# Mutating a minibinder against ribosomal protein L30e

The starting design is a helical minibinder of 89 residues that rests against the 50S ribosomal protein L30e of a Thermoplasmata archaeon. All structures and binding outcomes here are computational estimates, and none has been measured.

Target sequence: MNAVDIIRNLSRQGKVLYGADQARKSLERGIEVKLIIMAKNCPKDKREKIEKLAVERKVPIYYYDDTAENLGILCGKPFVVTTLTVLDNGSVDISPLLSGVSNYE

Starting binder sequence: NNEEKQLKEFAEVAKEVAKVKTAKDLAPILLQFGINDHIQFAFYLISKRYKSKEKLKEFFDEAMEVVKKEDPENYNSILEYAEELLEVL

Backbone model:
């Protein structure tokens, strides 16, 4: 199952939060987070802060290789999504996203 | 089903936002919806009316002054959605 299908299924079958603020708060509060998914155009300041917190909490980040607008469409949301916080993947196998962490520099 | 229910809820948000002419009109809509998705959608719809990031920010700031007064507990959370959107535009 490719990354697009996995993310689509997470948004429908998992427990997910939308927005960089929700990702930051989850990581700061020590909530168990399975995965962070981040759009290509997530603002630099928000991206760097989430990255630092994710390292501290040992939470993997998958870098979605498209815009927040397209990530929103993929999640079935009628608004932009810069950051997706996966709290619970349910029956969705996220291991392809963990092993294939995309390098977006 | 859940998908049909979500579509109806987003359609209701769009219907209410379509009536918004001033920043003061937006604030009650933000306060009415307790769901992050609906608030983010409302800001996104307003954002499509403006080519100027500065004018959009002015509009959001005015609406958020009302939100600050009426719902100080949730003010910061609501404001952060507006700020995140402004940064990606």
């Amino acid at each position: 199952m490719n990354a697009v299908d996995i993310i689509r299924n997470l948004s429908r079958q998992g427990k997910v939060l939308y927005g960089a603020d929700q990702a930051r708060k989850s990581l700061e509060r020590g909530i168990e987070v399975k995965l962070i998914i981040m759009a290509k155009n997530c603002p630099k300041d928000k991206r760097e802060k989430i990255e630092k917190l994710a390292v501290e909490r040992k939470v993997p980040i998958y870098y979605y290789d498209d815009t927040a607008e397209n990530l929103g469409i993929l999640c079935g949301k009628p608004f932009v999504v810069t950051t997706l916080t996966v709290l619970d993947n349910g029956s969705v196998d996220i291991s392809p996203l963990l092993s294939g962490v995309s390098n977006y520099e | 089903n859940n998908e049909e229910k979500q579509l109806k809820e987003f359609a209701e948000v769009a219907k209410e936002v379509a009536k918004v002419k001033t920043a003061k009109d937006l604030a009650p809509i933000l306060l009415q919806f307790g769901i992050n998705d609906h608030i983010q959608f409302a800001f996104y719809l307003i954002s499509k009316r403006y080519k100027s990031k500065e004018k959009l920010k002015e509009f959001f700031d005015e609406a958020m002054e009302v939100v600050k007064k009426e719902d100080p507990e949730n003010y910061n959370s609501i404001l952060e959605y507006a700020e995140e959107l402004l940064e990606v535009l």

Binder helices 1 and 3 gather F10, D37, Q40, F41 and Y44 around a target loop made of K77, P78, F79 and V80. Binder helix 5 covers a more polar surface, where its S77, E80 and Y81 meet target K25, R24 and Q22, respectively. Further along, binder E84 hydrogen-bonds to target A20 and T82, and binder E87 and V88 lie against target P43.

Each candidate is made from the best design so far, called the template, and is compared with it.

Candidate 1. F41→V/Y44→L replaces two aromatic residues in binder helix 3. F41 touches target P78, while Y44 lies against target F79 and V80 and hydrogen-bonds to target E69. The thing to know about this pair is that it greatly weakens the predicted interaction. No reliable bound arrangement emerges. The smaller side chains probably cover the loop poorly, and leucine cannot make the hydrogen bond, but neither mutation can be blamed separately.

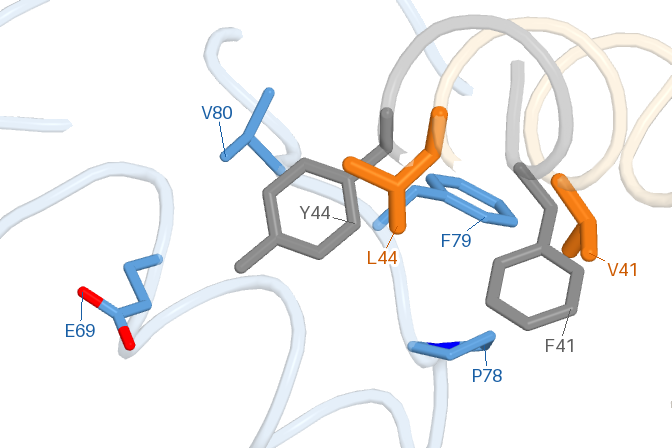
F41→V/Y44→L beside target E69, P78, F79 and V80, with old side chains in gray, new ones in orange and target residues in blue. Only one of the repeated predictions is pictured each time, with dashes for its possible hydrogen bonds; the text goes by what most predictions agree on, which may be fewer bonds.

Candidate 2. F10→V changes the ring in binder helix 1 that contacts target P78 and F79. Predicted target engagement falls far below the template's, and the binder's placement becomes uncertain. Valine is likely too short to reach the two target rings, and it is also less suited to a helix.

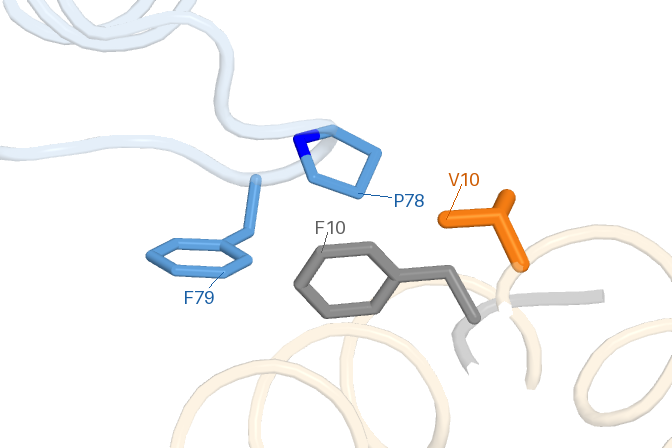
F10→V beside target P78 and F79.

Candidate 3. E84→Y alters a helix 5 glutamate that nestles among target G19, A20, K46 and T82, hydrogen-bonding to T82 and the A20 backbone. The prediction flags this candidate as probably far looser than the template. It has no trustworthy docking position. A bulky, neutral ring presumably cannot reproduce the carboxylate's hydrogen bonds in this space.

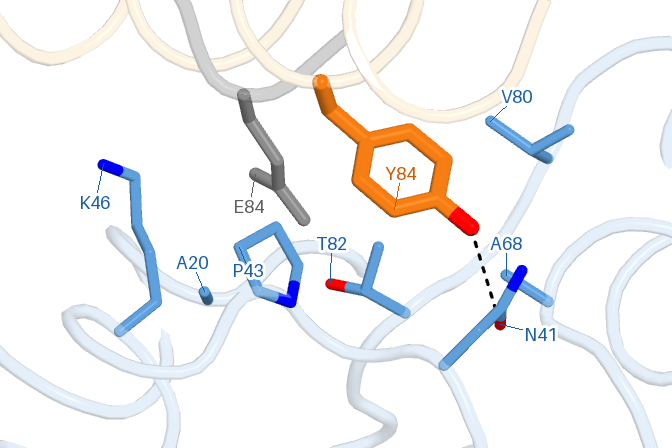
E84→Y amid target residues including A20, P43, K46 and T82.

Candidate 4. D37→E adds one methylene to a helix 3 acid that touches target F79 and forms a salt bridge with target K77. In modelled binding, this variant outperforms the template. E37 keeps those contacts and also reaches target Y18, suggesting that the extra length covers more surface while preserving the charge pair. This candidate becomes the template.

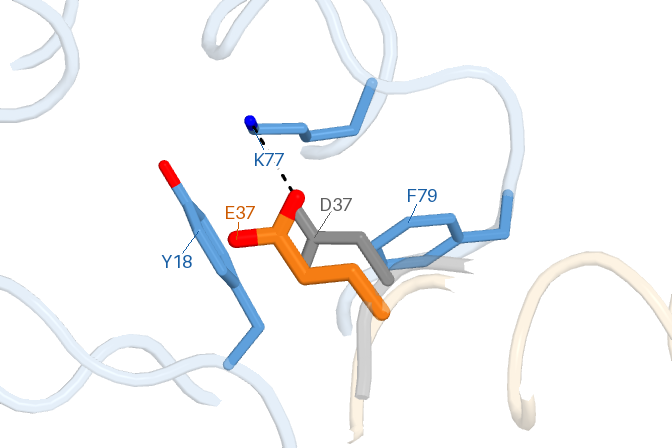
D37→E beside target Y18, K77 and F79.

Candidate 5. E37→D/Q40→A shortens two side chains in helix 3. Binder E37 contacts target Y18, K77 and F79, while binder Q40 touches F79 and now hydrogen-bonds to the Y18 backbone. Under these mutations, predicted binding is far worse, with no dependable pose. The candidate differs from the starting design only by Q40→A, so the lost pose points to a need for more than a methyl group at position 40, at least alongside aspartate.

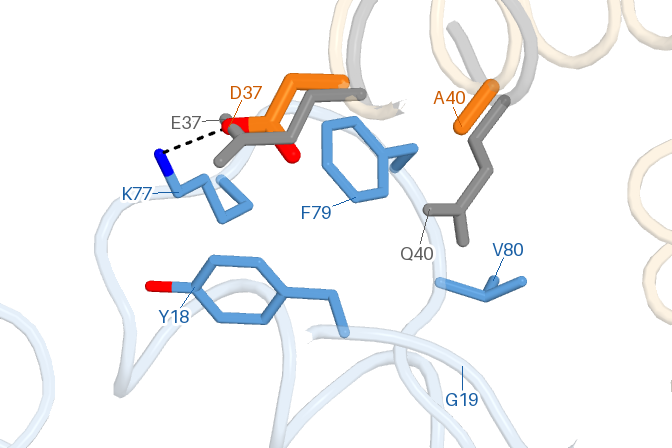
E37→D/Q40→A near target Y18, K77 and F79.

Candidate 6. Q40→M exchanges the binder amide that meets target F79 and the Y18 backbone for a nonpolar chain of similar length. The point to note is that it strengthens the predicted interaction. M40 lies against both target residues, and binder N36 takes up a hydrogen bond to the Y18 backbone. Flexible methionine probably suits these aromatic neighbours while N36 meets the polar need. The template now carries E37 and M40.

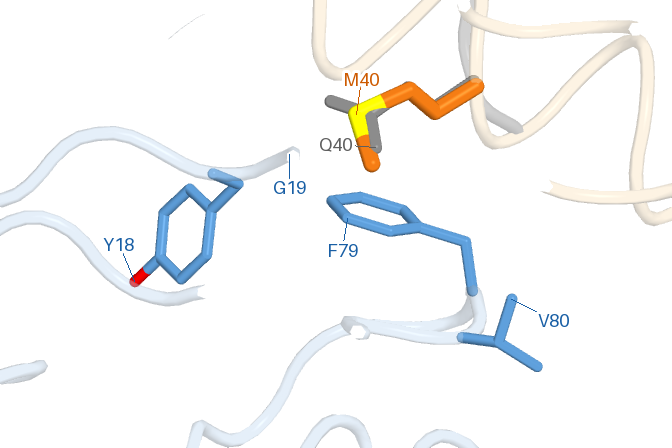
Q40→M beside target Y18, G19, F79 and V80.

Candidate 7. M40→F puts a ring where binder methionine touches target Y18 and F79. The computed effect is sharply reduced engagement relative to the template. The complex cannot be modelled with confidence, but a rigid, broad side chain may fit less readily than a flexible one.

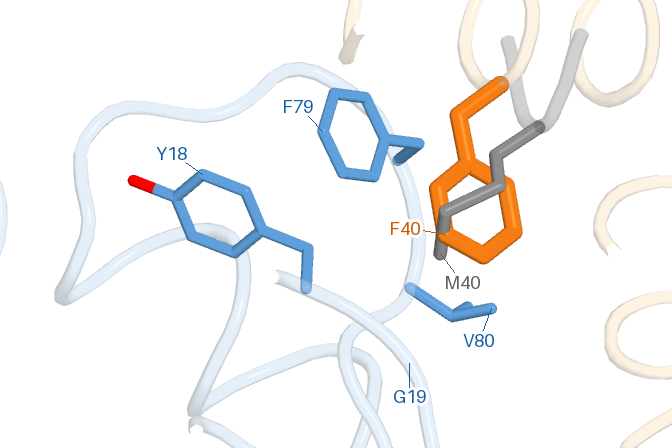
M40→F beside target Y18, G19, F79 and V80.

Candidate 8. M40→V places a short, branched residue at the same contact with target Y18 and F79. This candidate is flagged as probably much looser in predicted binding, and its position is unresolved. Being nonpolar seems insufficient here, and valine likely lacks the necessary reach.

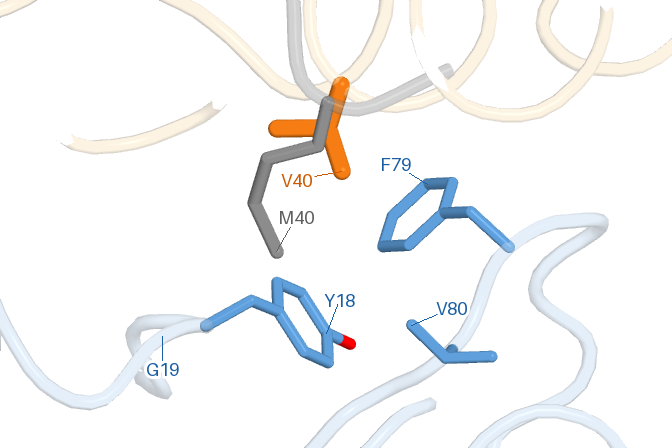
M40→V beside target Y18, G19, F79 and V80.

Candidate 9. E3→I/E37→K replaces two binder acids. E3, in helix 1, only grazes target R12, whereas E37 touches target Y18 and F79 and pairs with target K77. The variant's predicted binding falls far short of the template's, and no credible pose is found. Placing lysine opposite lysine is the likelier cause, although the two mutations are not tested apart.

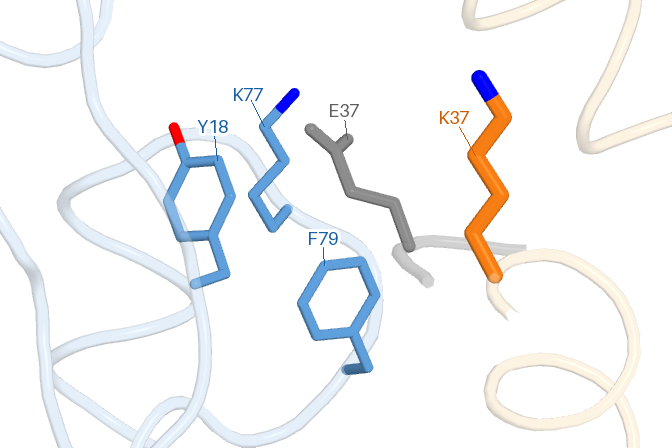
E37→K laid onto the earlier design's pose, beside target Y18, K77 and F79.

Candidate 10. S77→E/E80→F changes binder helix 5. S77 hydrogen-bonds to target K25, and E80 forms a salt bridge with target R24 while lying against the like-charged target D21. Under this pair, binding is predicted to be worse. Binder E77 pairs with K25 but sits near D21, binder F80 touches target A20, D21 and K46, and binder E87 gains a salt bridge to K46. These gains may not repay the lost R24 bridge, especially as an acid still faces D21.

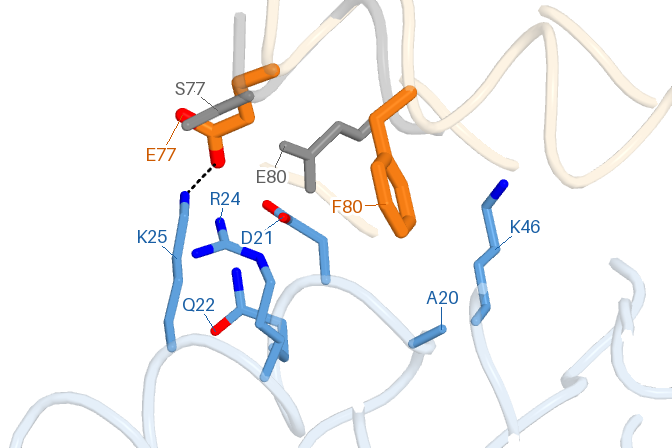
S77→E/E80→F near target A20, D21, R24, K25 and K46.

Candidate 11. I35→S/F41→H alters a binder loop residue with no persistent target contact and the helix 3 ring that touches target P78. What matters is that the pair strengthens the modelled interaction. S35 still has no lasting contact, H41 keeps P78, and binder L85 now meets target V80. A small shift in seating may help, but the contacts do not show which mutation is responsible. Both join the template.

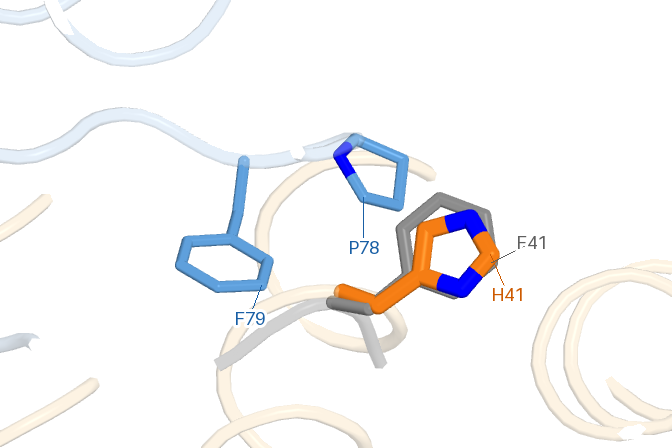
F41→H beside target P78 and F79.

Candidate 12. M40→F is made in the updated template, where methionine still contacts target Y18 and F79. Predicted engagement is reduced. This time a pose is available: F40 touches target G19 and F79 but loses Y18, while binder N36 gains contact with target Q22. The ring apparently cannot settle against both aromatic residues as methionine does.

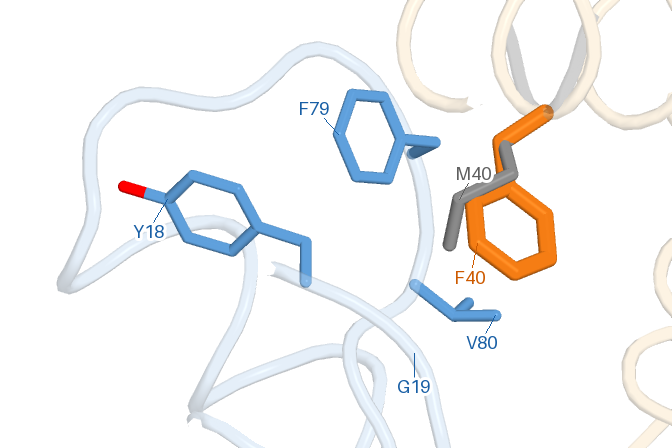
M40→F with target Y18, G19, F79 and V80.

Candidate 13. Q6→H/E84→L replaces two of the binder's hydrogen-bonding residues. Q6, in helix 1, bonds to target K77, and E84 bonds to target T82 and the A20 backbone. The prediction marks the pair as probably far looser than the template, with no well-defined complex. Leucine cannot make the glutamate's bonds, an explanation consistent with candidate 3, though Q6→H may contribute.

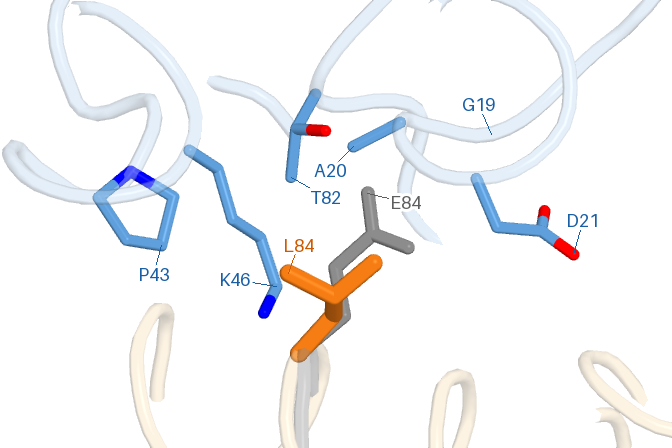
E84→L laid onto the earlier design's pose, near target A20, K46 and T82.

Candidate 14. H41→M substitutes a flexible chain for the binder ring resting on target P78. The variant's predicted binding parallels the template's. M41 retains P78, while binder F10 loses target F79 and binder S77 loses its bond to target K25. The contacts do not explain why those losses cost so little, but a ring seems unnecessary at position 41. The template keeps H41.

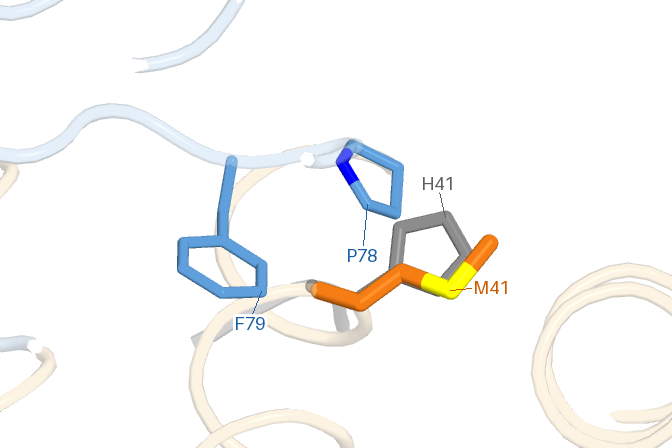
H41→M beside target P78 and F79.

Candidate 15. N2→P changes a residue at the start of binder helix 1 that makes no regular target contact. Under this mutation, computed binding is essentially unaffected. Proline also forms no lasting contact and is probably tolerated because a helix's first turn does not need its backbone amide hydrogen. The template is unchanged.

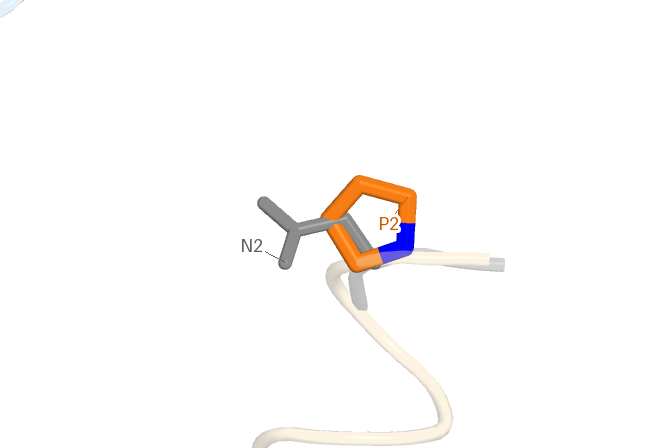
N2→P, with no target residue close enough to be drawn.

Candidate 16. A23→P lies in binder helix 2, at a position without sustained target contact. The thing to know is that it leaves the predicted interaction about the same. P23 likewise stays out of the interface. Proline often disrupts helices, but any local effect here seems not to reach the binding face. The template keeps A23.

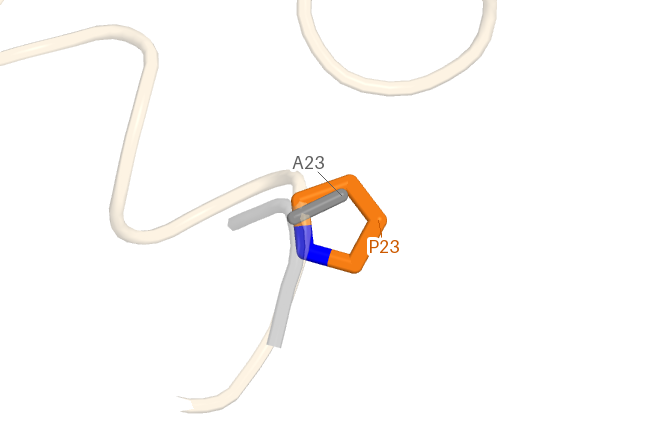
A23→P, with no target residue near enough to show.

Candidate 17. M40→F/F43→L changes two residues in binder helix 3. M40 touches target Y18 and F79, while F43 has no consistent target partner. Modelled engagement is reduced relative to the template. F40 contacts only F79, and L43 finds no partner. Binder F10 loses target F79, and binder N36 loses its bond to target Y18. Binder Y81 trades its bond to target D21 for one to the target V80 backbone, binder S77 bonds to D21, and binder E37 settles against target K77. Candidate 12 also falls short with M40→F alone, so the ring is the likely cause, and shrinking residue 43 does not rescue it.

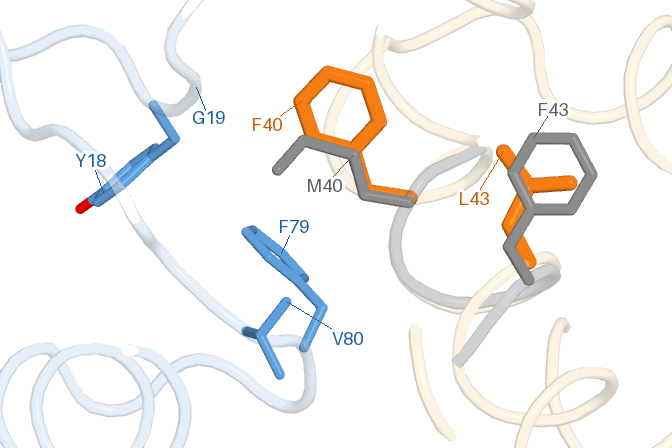
M40→F/F43→L near target Y18, G19, F79 and V80.

The best design is candidate 11, which carries I35→S/D37→E/Q40→M/F41→H relative to the start. It is predicted to bind far better than the starting design, and its interface is modelled with confidence.

Final binder sequence: NNEEKQLKEFAEVAKEVAKVKTAKDLAPILLQFGSNEHIMHAFYLISKRYKSKEKLKEFFDEAMEVVKKEDPENYNSILEYAEELLEVL

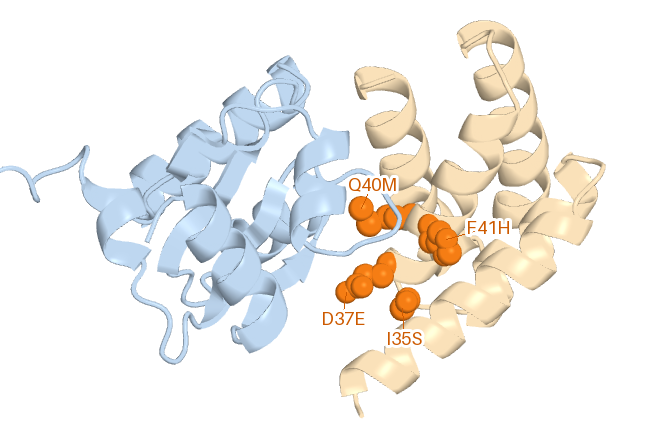
The final complex, with the target in pale blue, the binder in pale orange and side chains that differ from the start as orange spheres.

Around the target's K77–V80 loop and Y18, the predictions favor close nonpolar contact edged with polar bonds. Binder position 10 prefers phenylalanine to valine, position 37 favors glutamate, which reaches both target K77 and Y18, and position 40 favors long, flexible methionine. Histidine or methionine at binder position 41 covers target P78, in designs that also carry S35. Binder Y44 is worth retaining for its ring against the loop and its hydrogen bond to target E69.

On binder helix 5, the predictions favor glutamate at position 84, bonded to target A20 and T82, and support keeping S77 and E80 opposite target K25 and R24. They argue against small, branched or aromatic side chains at binder position 40 and against bulky neutral ones at 84. On the evidence of paired mutations, they also discourage a positive charge at 37 and shrinking 41 and 44 together. Binder positions 2 and 23 accept proline but offer no predicted gain from it.